The target is lysozyme: MKRQATRFVVVHCSATPASMDVDAETIRAWHKDKGWSDIGYHLVIKRDGTVQNGRDLMSVGAHVRGHNGDSVGVCLIGGVDDEFTPEDNFTEAQKNALRTVLAGLLARFPGSELRGHRDFPDVHKACPSFDVRAWYFNR

The starting binder is an 82-residue minibinder: MKKTNIKGLSYEKALSKLSPFFGMGNPEDEEESLELAKELLEISTDIIMVIEENGKPYLTFITKDGKTYTVKNMKEFIKIIQ

Computed backbone of the complex, before any changes:
């Protein structure tokens, strides 16, 4: 299913400990195990800053209830500490890659808004464990 | 290896650990992960969360009927409780 518009670019985390080896294929397997046809995110950024494709960029995603039809989802691997407490533990490589990815997406989808998952009013998670808008716009 | 005694925490603190464990990698699971966390707390007398040196987490818990289980994710837990 193809999106009709892109109003949001949304940043998520995998909510996994920093040392856990996770990539797009790991997440794809998890999402398929819960009955989804494919990974719900469009892009995944590994701990080393490598950017992986998830679901086709122009497809409807599965990452923000009520907004899958008008958003792009980008997932950073990490986001909790060794006690599963939310933590901004993303690497410099991830933050650098994220900045490049977001600049490209916002240019490709003019008028779209950058949000962290937790910036949606009905979301009570800490995902992605930091204030993405403050980080991106305050440098 | 890091071990956390979940039953030694307040109810709210325990939920704040278990819900993210069940929600690993899963963006639209907020309600389900929380309900599974509540169920695990209700059925268990002991819960230990372990994070191995390679970062892989699991839960070991003892149910009220005395049985011990180990689960690595939400799917494995659901299979135990149906």

Binder residues 24 to 30, a loop and the start of helix 2, run across a site that includes target H31, K34, W36, Y41, H63 and K125. Nearby, binder F21, M24, M49, I51 and P57 gather around target F84. All structures and outcomes here are computed, with each mutation's effect inferred from a predicted interface and not from an experiment.

## Design 1: N26F+E53A

N26F+E53A is predicted to be strongly deleterious. In the parent sequence (the best so far), loop residue N26 hydrogen-bonds to target K34, while E53 only grazes target S19. The mutant cannot be placed reliably. Losing a polar contact to a bulky ring is a plausible cause, but the mutations are not separated.

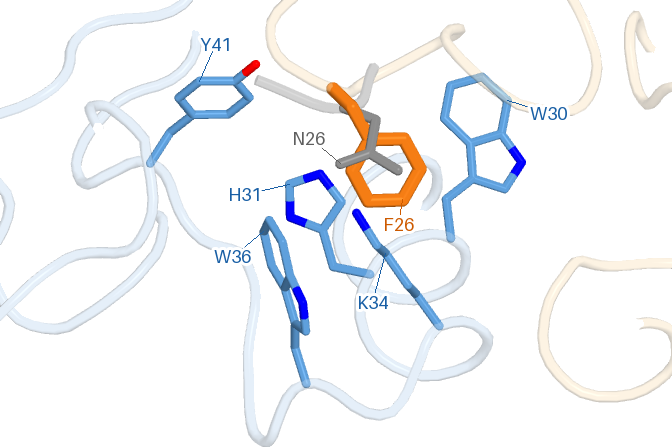
N26F near target W30, K34 and W36, with the old side chain gray, the new one orange and target residues blue. Here and below, any dashes link polar atoms that lie close in one sampled model; the description keeps to bonds found in a majority of the models.

## Design 2: E30D

E30D is predicted to diminish binding sharply. Binder E30, in helix 2, lies against target V123, H124 and K125 and hydrogen-bonds to the backbone of the last two. Aspartate keeps the charge but gives no dependable complex, suggesting that it is a methylene too short.

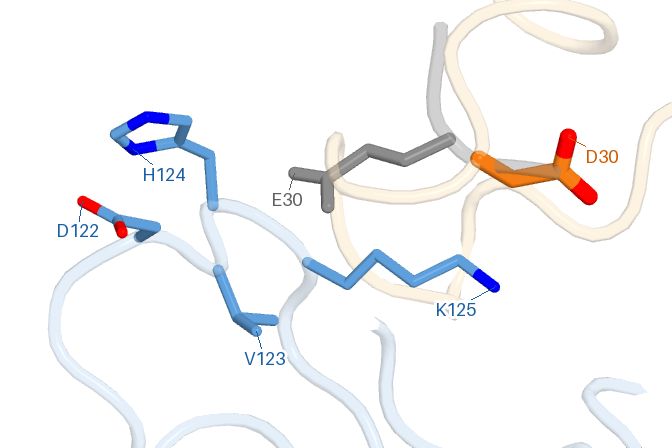
E30D laid onto the parent's pose, beside target V123, H124 and K125.

## Design 3: K75A

K75A is predicted to be neutral and is not kept. Alanine in helix 3 still touches target D33 but loses the salt bridge, and binder G55 loses its hydrogen bond to target S19. Neither interaction appears essential.

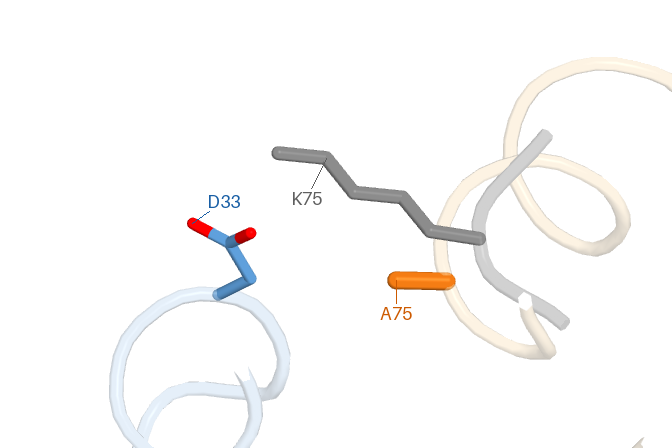
K75A beside target D33.

## Design 4: N26Q+I51V

The prediction for N26Q+I51V is very harmful. Glutamine lengthens the amide side chain that meets target K34, while valine shortens a strand 2 residue resting on target P17, D82 and F84. No clear binding mode emerges, and this pair alone cannot show which mutation is responsible.

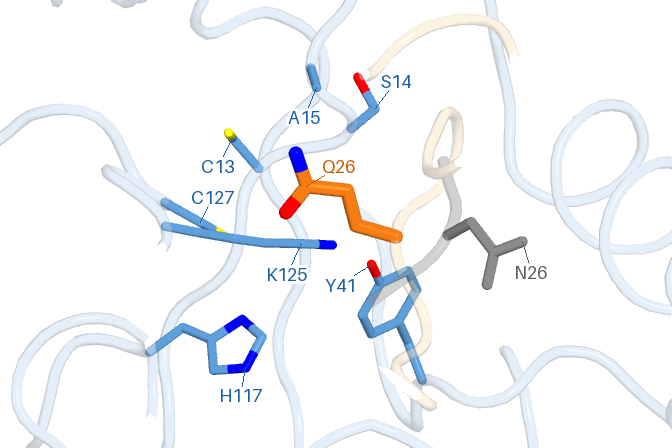
N26Q with target S14, Y41, H117 and K125.

## Design 5: K17H+D29N

K17H+D29N is predicted to weaken binding greatly. In the parent, K17 in helix 1 forms a salt bridge with target E83, and D29 forms one with target K125. Both replacements are largely uncharged, which may matter, but the mutant's placement is too uncertain to blame either.

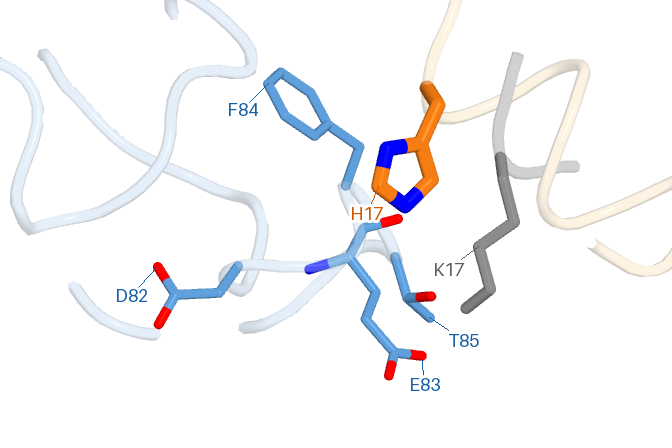
K17H near target E83, F84 and T85.

## Design 6: I51V

I51V alone is predicted to be strongly beneficial, and it becomes the parent sequence. Valine touches the same target residues, P17, D82 and F84, while binder K17 loses its salt bridge to target E83. The smaller side chain may fit more comfortably, though the contacts do not explain the gain. The result also points to N26Q as the likely problem in design 4.

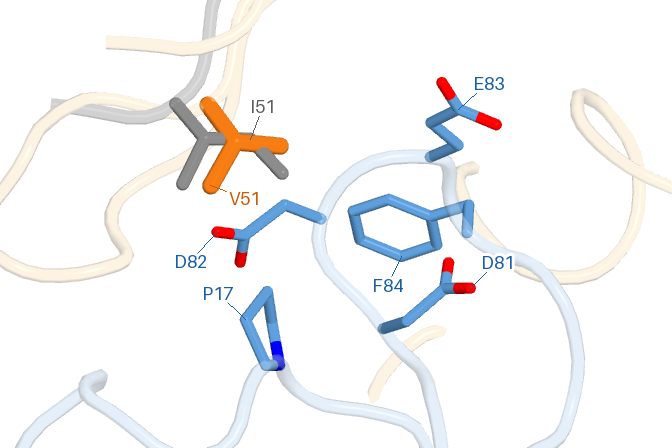
I51V among target P17, D82 and F84.

## Design 7: E30D

On the V51 parent, E30D is again predicted to be highly deleterious. The binder has no well-defined position, so both backgrounds support the idea that reaching the backbone of target H124 and K125 takes glutamate's length.

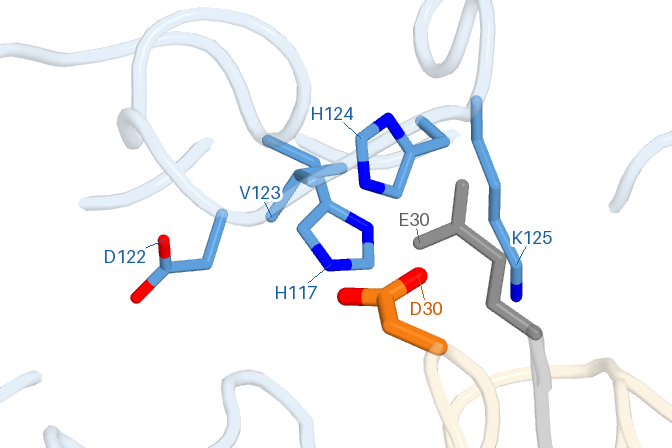
E30D with target H117, H124 and K125.

## Design 8: K17I

K17I is predicted to diminish binding. Isoleucine rests against target F84 but cannot make lysine's hydrogen bonds to target T85 and the E83 backbone. Elsewhere, binder K13 gains a hydrogen bond to target T85 and D29 a salt bridge to target K34, while N26 and V51 lose their packing against target K34 and P17, respectively. The gains apparently fail to cover the losses.

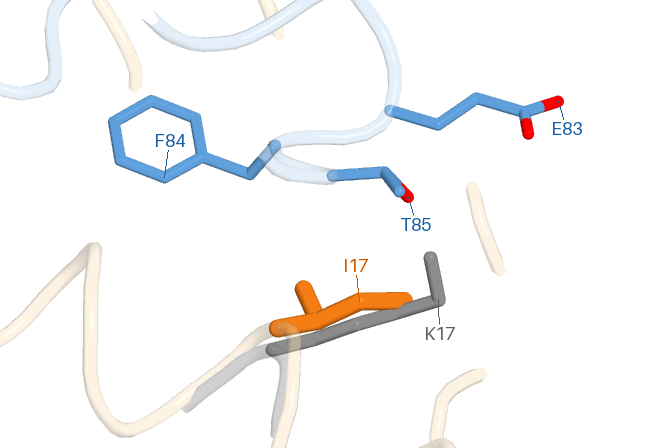
K17I beside target E83, F84 and T85.

## Design 9: P27L

A large loss of binding is predicted for P27L. The parent's proline sits against the rings of target Y41 and H63, and the leucine variant has no trustworthy pose. Proline is compact and restricts the backbone, so leucine may crowd the site, loosen the loop, or both.

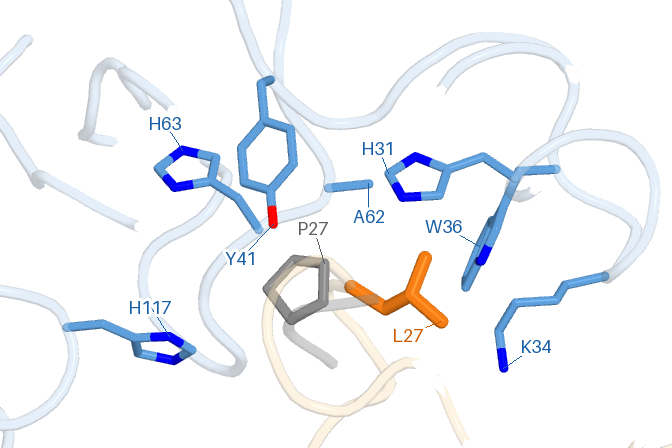
P27L among target W36, Y41 and H63.

## Design 10: M24F+G55I

M24F+G55I is predicted to be very harmful. Binder M24 normally nestles against target T16 and F84, and the G55 backbone in strand 3 hydrogen-bonds to target S19. The mutant complex is poorly defined. A rigid ring may not fit where methionine does, or isoleucine may strain a backbone suited to glycine.

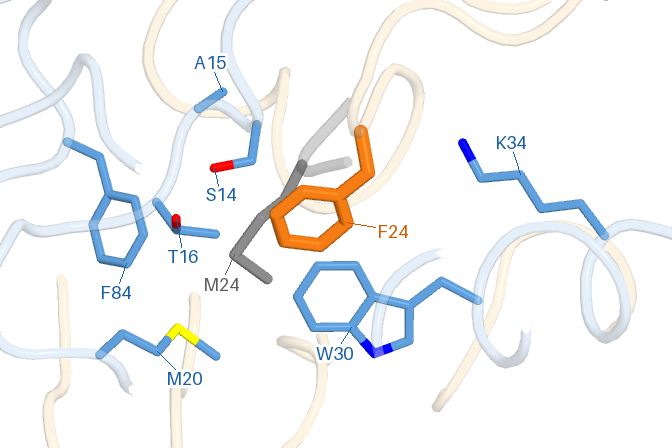
M24F near target T16, M20 and F84.

## Design 11: K75N

K75N is predicted to be harmless but no improvement, so the parent stands. Asparagine swaps the salt bridge with target D33 for a hydrogen bond. Binder P20 gains contact with target F84, and E28 loses a hydrogen bond to the target V64 backbone. As with alanine, the charge at position 75 looks dispensable.

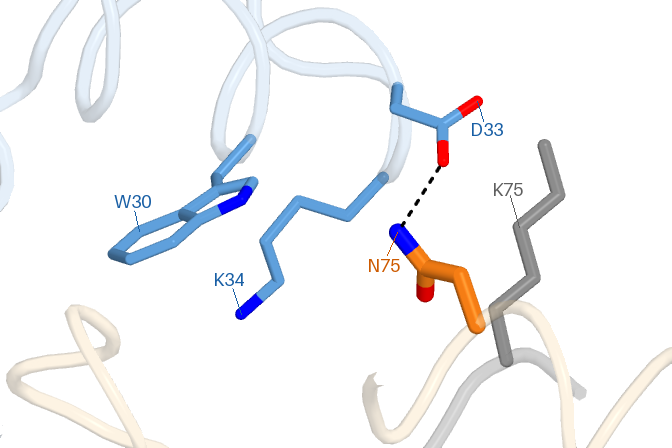
K75N with target W30, D33 and K34.

## Design 12: N26D

The predicted effect of N26D is neutral, and it is not carried forward. Aspartate keeps the contact with target K34 and the backbone hydrogen bond to target K125, and adds a salt bridge to K34. Since it matches asparagine in size, while glutamine and phenylalanine are larger, fit may matter more than charge here.

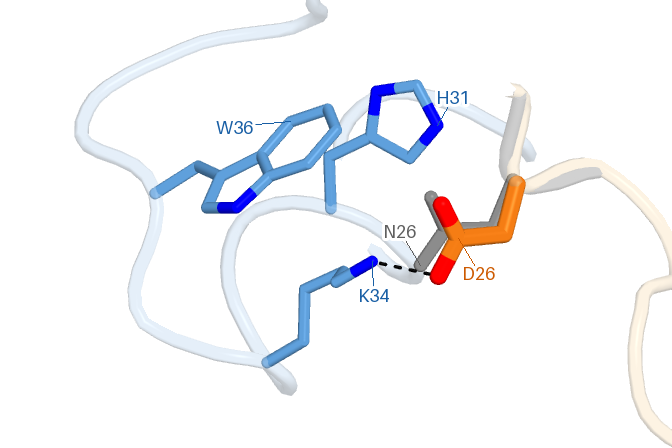
N26D beside target H31, K34 and W36.

## Design 13: P27Y+E28L

P27Y+E28L is predicted to be severely deleterious. Besides replacing the proline against target Y41 and H63, it removes a glutamate that hydrogen-bonds to target N68 and the backbone of H63 and V64. A leucine side chain cannot make those bonds, and tyrosine needs far more room than proline. Either could explain why no convincing complex is found.

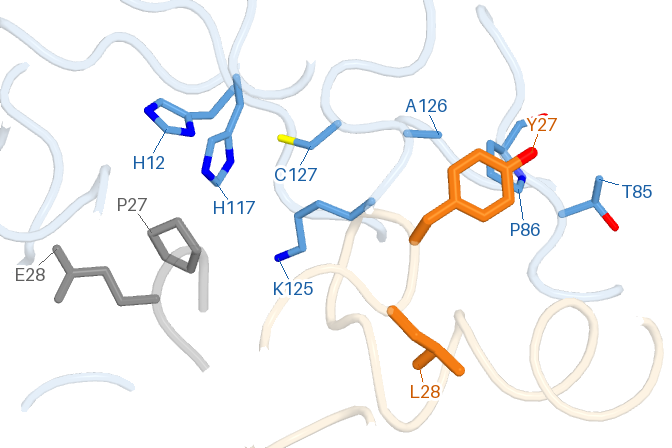
P27Y+E28L laid onto the parent's pose, with target H12, H117 and K125.

## Design 14: M24E

M24E is predicted to reduce binding drastically. Methionine offers target T16 and F84 a flexible, nonpolar surface, whereas the glutamate variant cannot be positioned with confidence. The cost of burying a charge beside F84 is a likely reason.

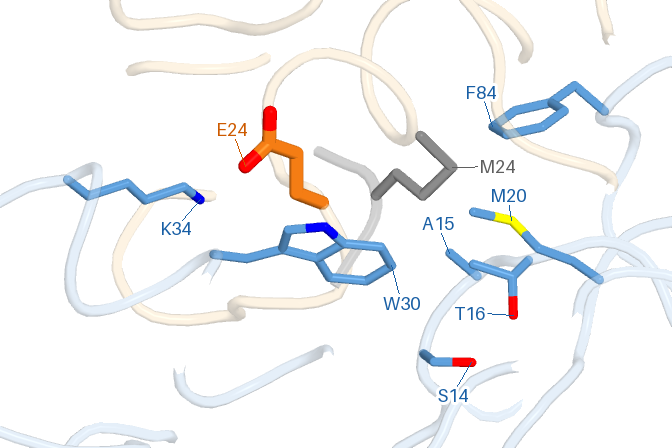
M24E near target A15, T16 and F84.

## Design 15: K56N

K56N is predicted to be helpful and joins I51V in the parent sequence. Both lysine and asparagine at this strand 3 position only brush target M20, so the contacts leave the improvement unexplained.

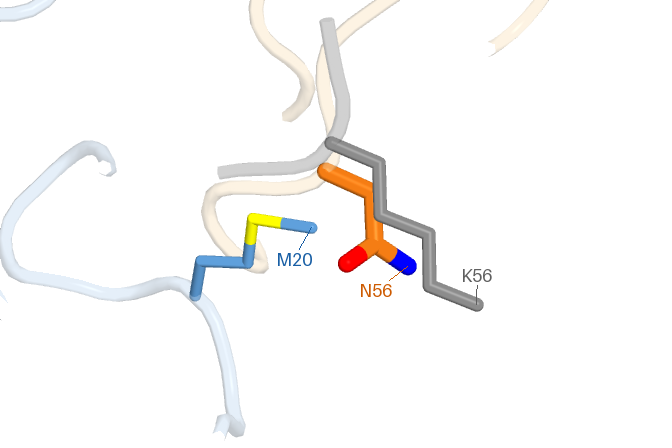
K56N beside target M20.

## Design 16: E30R

For E30R, the prediction is strongly deleterious. Glutamate can accept hydrogen bonds from the backbone of target H124 and K125, while arginine is a larger, positively charged donor, and its variant has no reliable pose. Together with E30D, this suggests that both length and chemistry count.

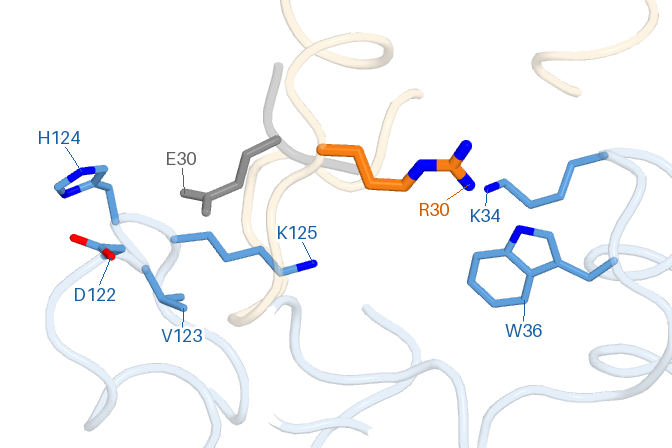
E30R laid onto the parent's pose, near target D122, H124 and K125.

## Design 17: P20I+K75Q

P20I+K75Q is predicted to boost binding, and both mutations are kept. In helix 1, P20 hardly reaches target A15 and F84, whereas isoleucine sits against target F84 and P86. Position 75 trades its salt bridge with target D33 for contact with target K34, and binder K17 no longer rests against target E83. Added nonpolar packing is an attractive explanation, given the neutral results at position 75, but neither mutation is tested alone.

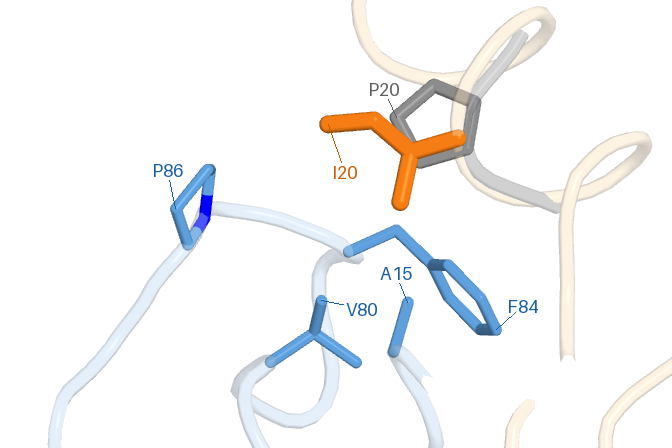
P20I among target A15, V80, F84 and P86.

## What the predictions favor

The best design is P20I+I51V+K56N+K75Q, which has a confidently modelled interface and is predicted to bind far better than the start: MKKTNIKGLSYEKALSKLSIFFGMGNPEDEEESLELAKELLEISTDIIMVVEENGNPYLTFITKDGKTYTVKNMQEFIKIIQ

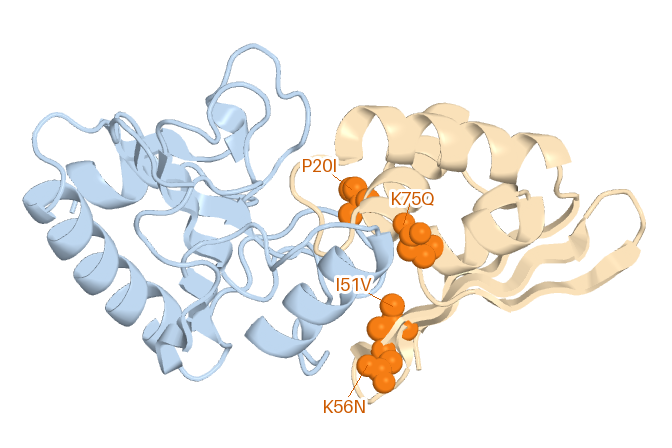
The final complex, with the target pale blue, the binder pale orange and the side chains that differ from the start as orange spheres.

The predictions favor nonpolar side chains around target F84, supplied by binder I20, F21, M24, M49, V51 and P57. Bigger is not always better there, since valine clearly outperforms isoleucine at 51. Next to this cluster, lysine at 17, with its hydrogen bonds to target E83 and T85, is preferred to isoleucine.

Along the binder's loop and helix 2, they favor a small polar residue at 26 (asparagine or aspartate), proline at 27 against the target's aromatic rings, and glutamate at 30 to reach the target backbone. E28 makes similar backbone bonds and looks worth keeping, although it is only changed as part of a pair. At the edges, position 75 tolerates several side chains, and asparagine is preferred to lysine at 56. The changes to avoid are a negative charge at 24, extra bulk at 27 and probably 26, and a shorter or positively charged side chain at 30.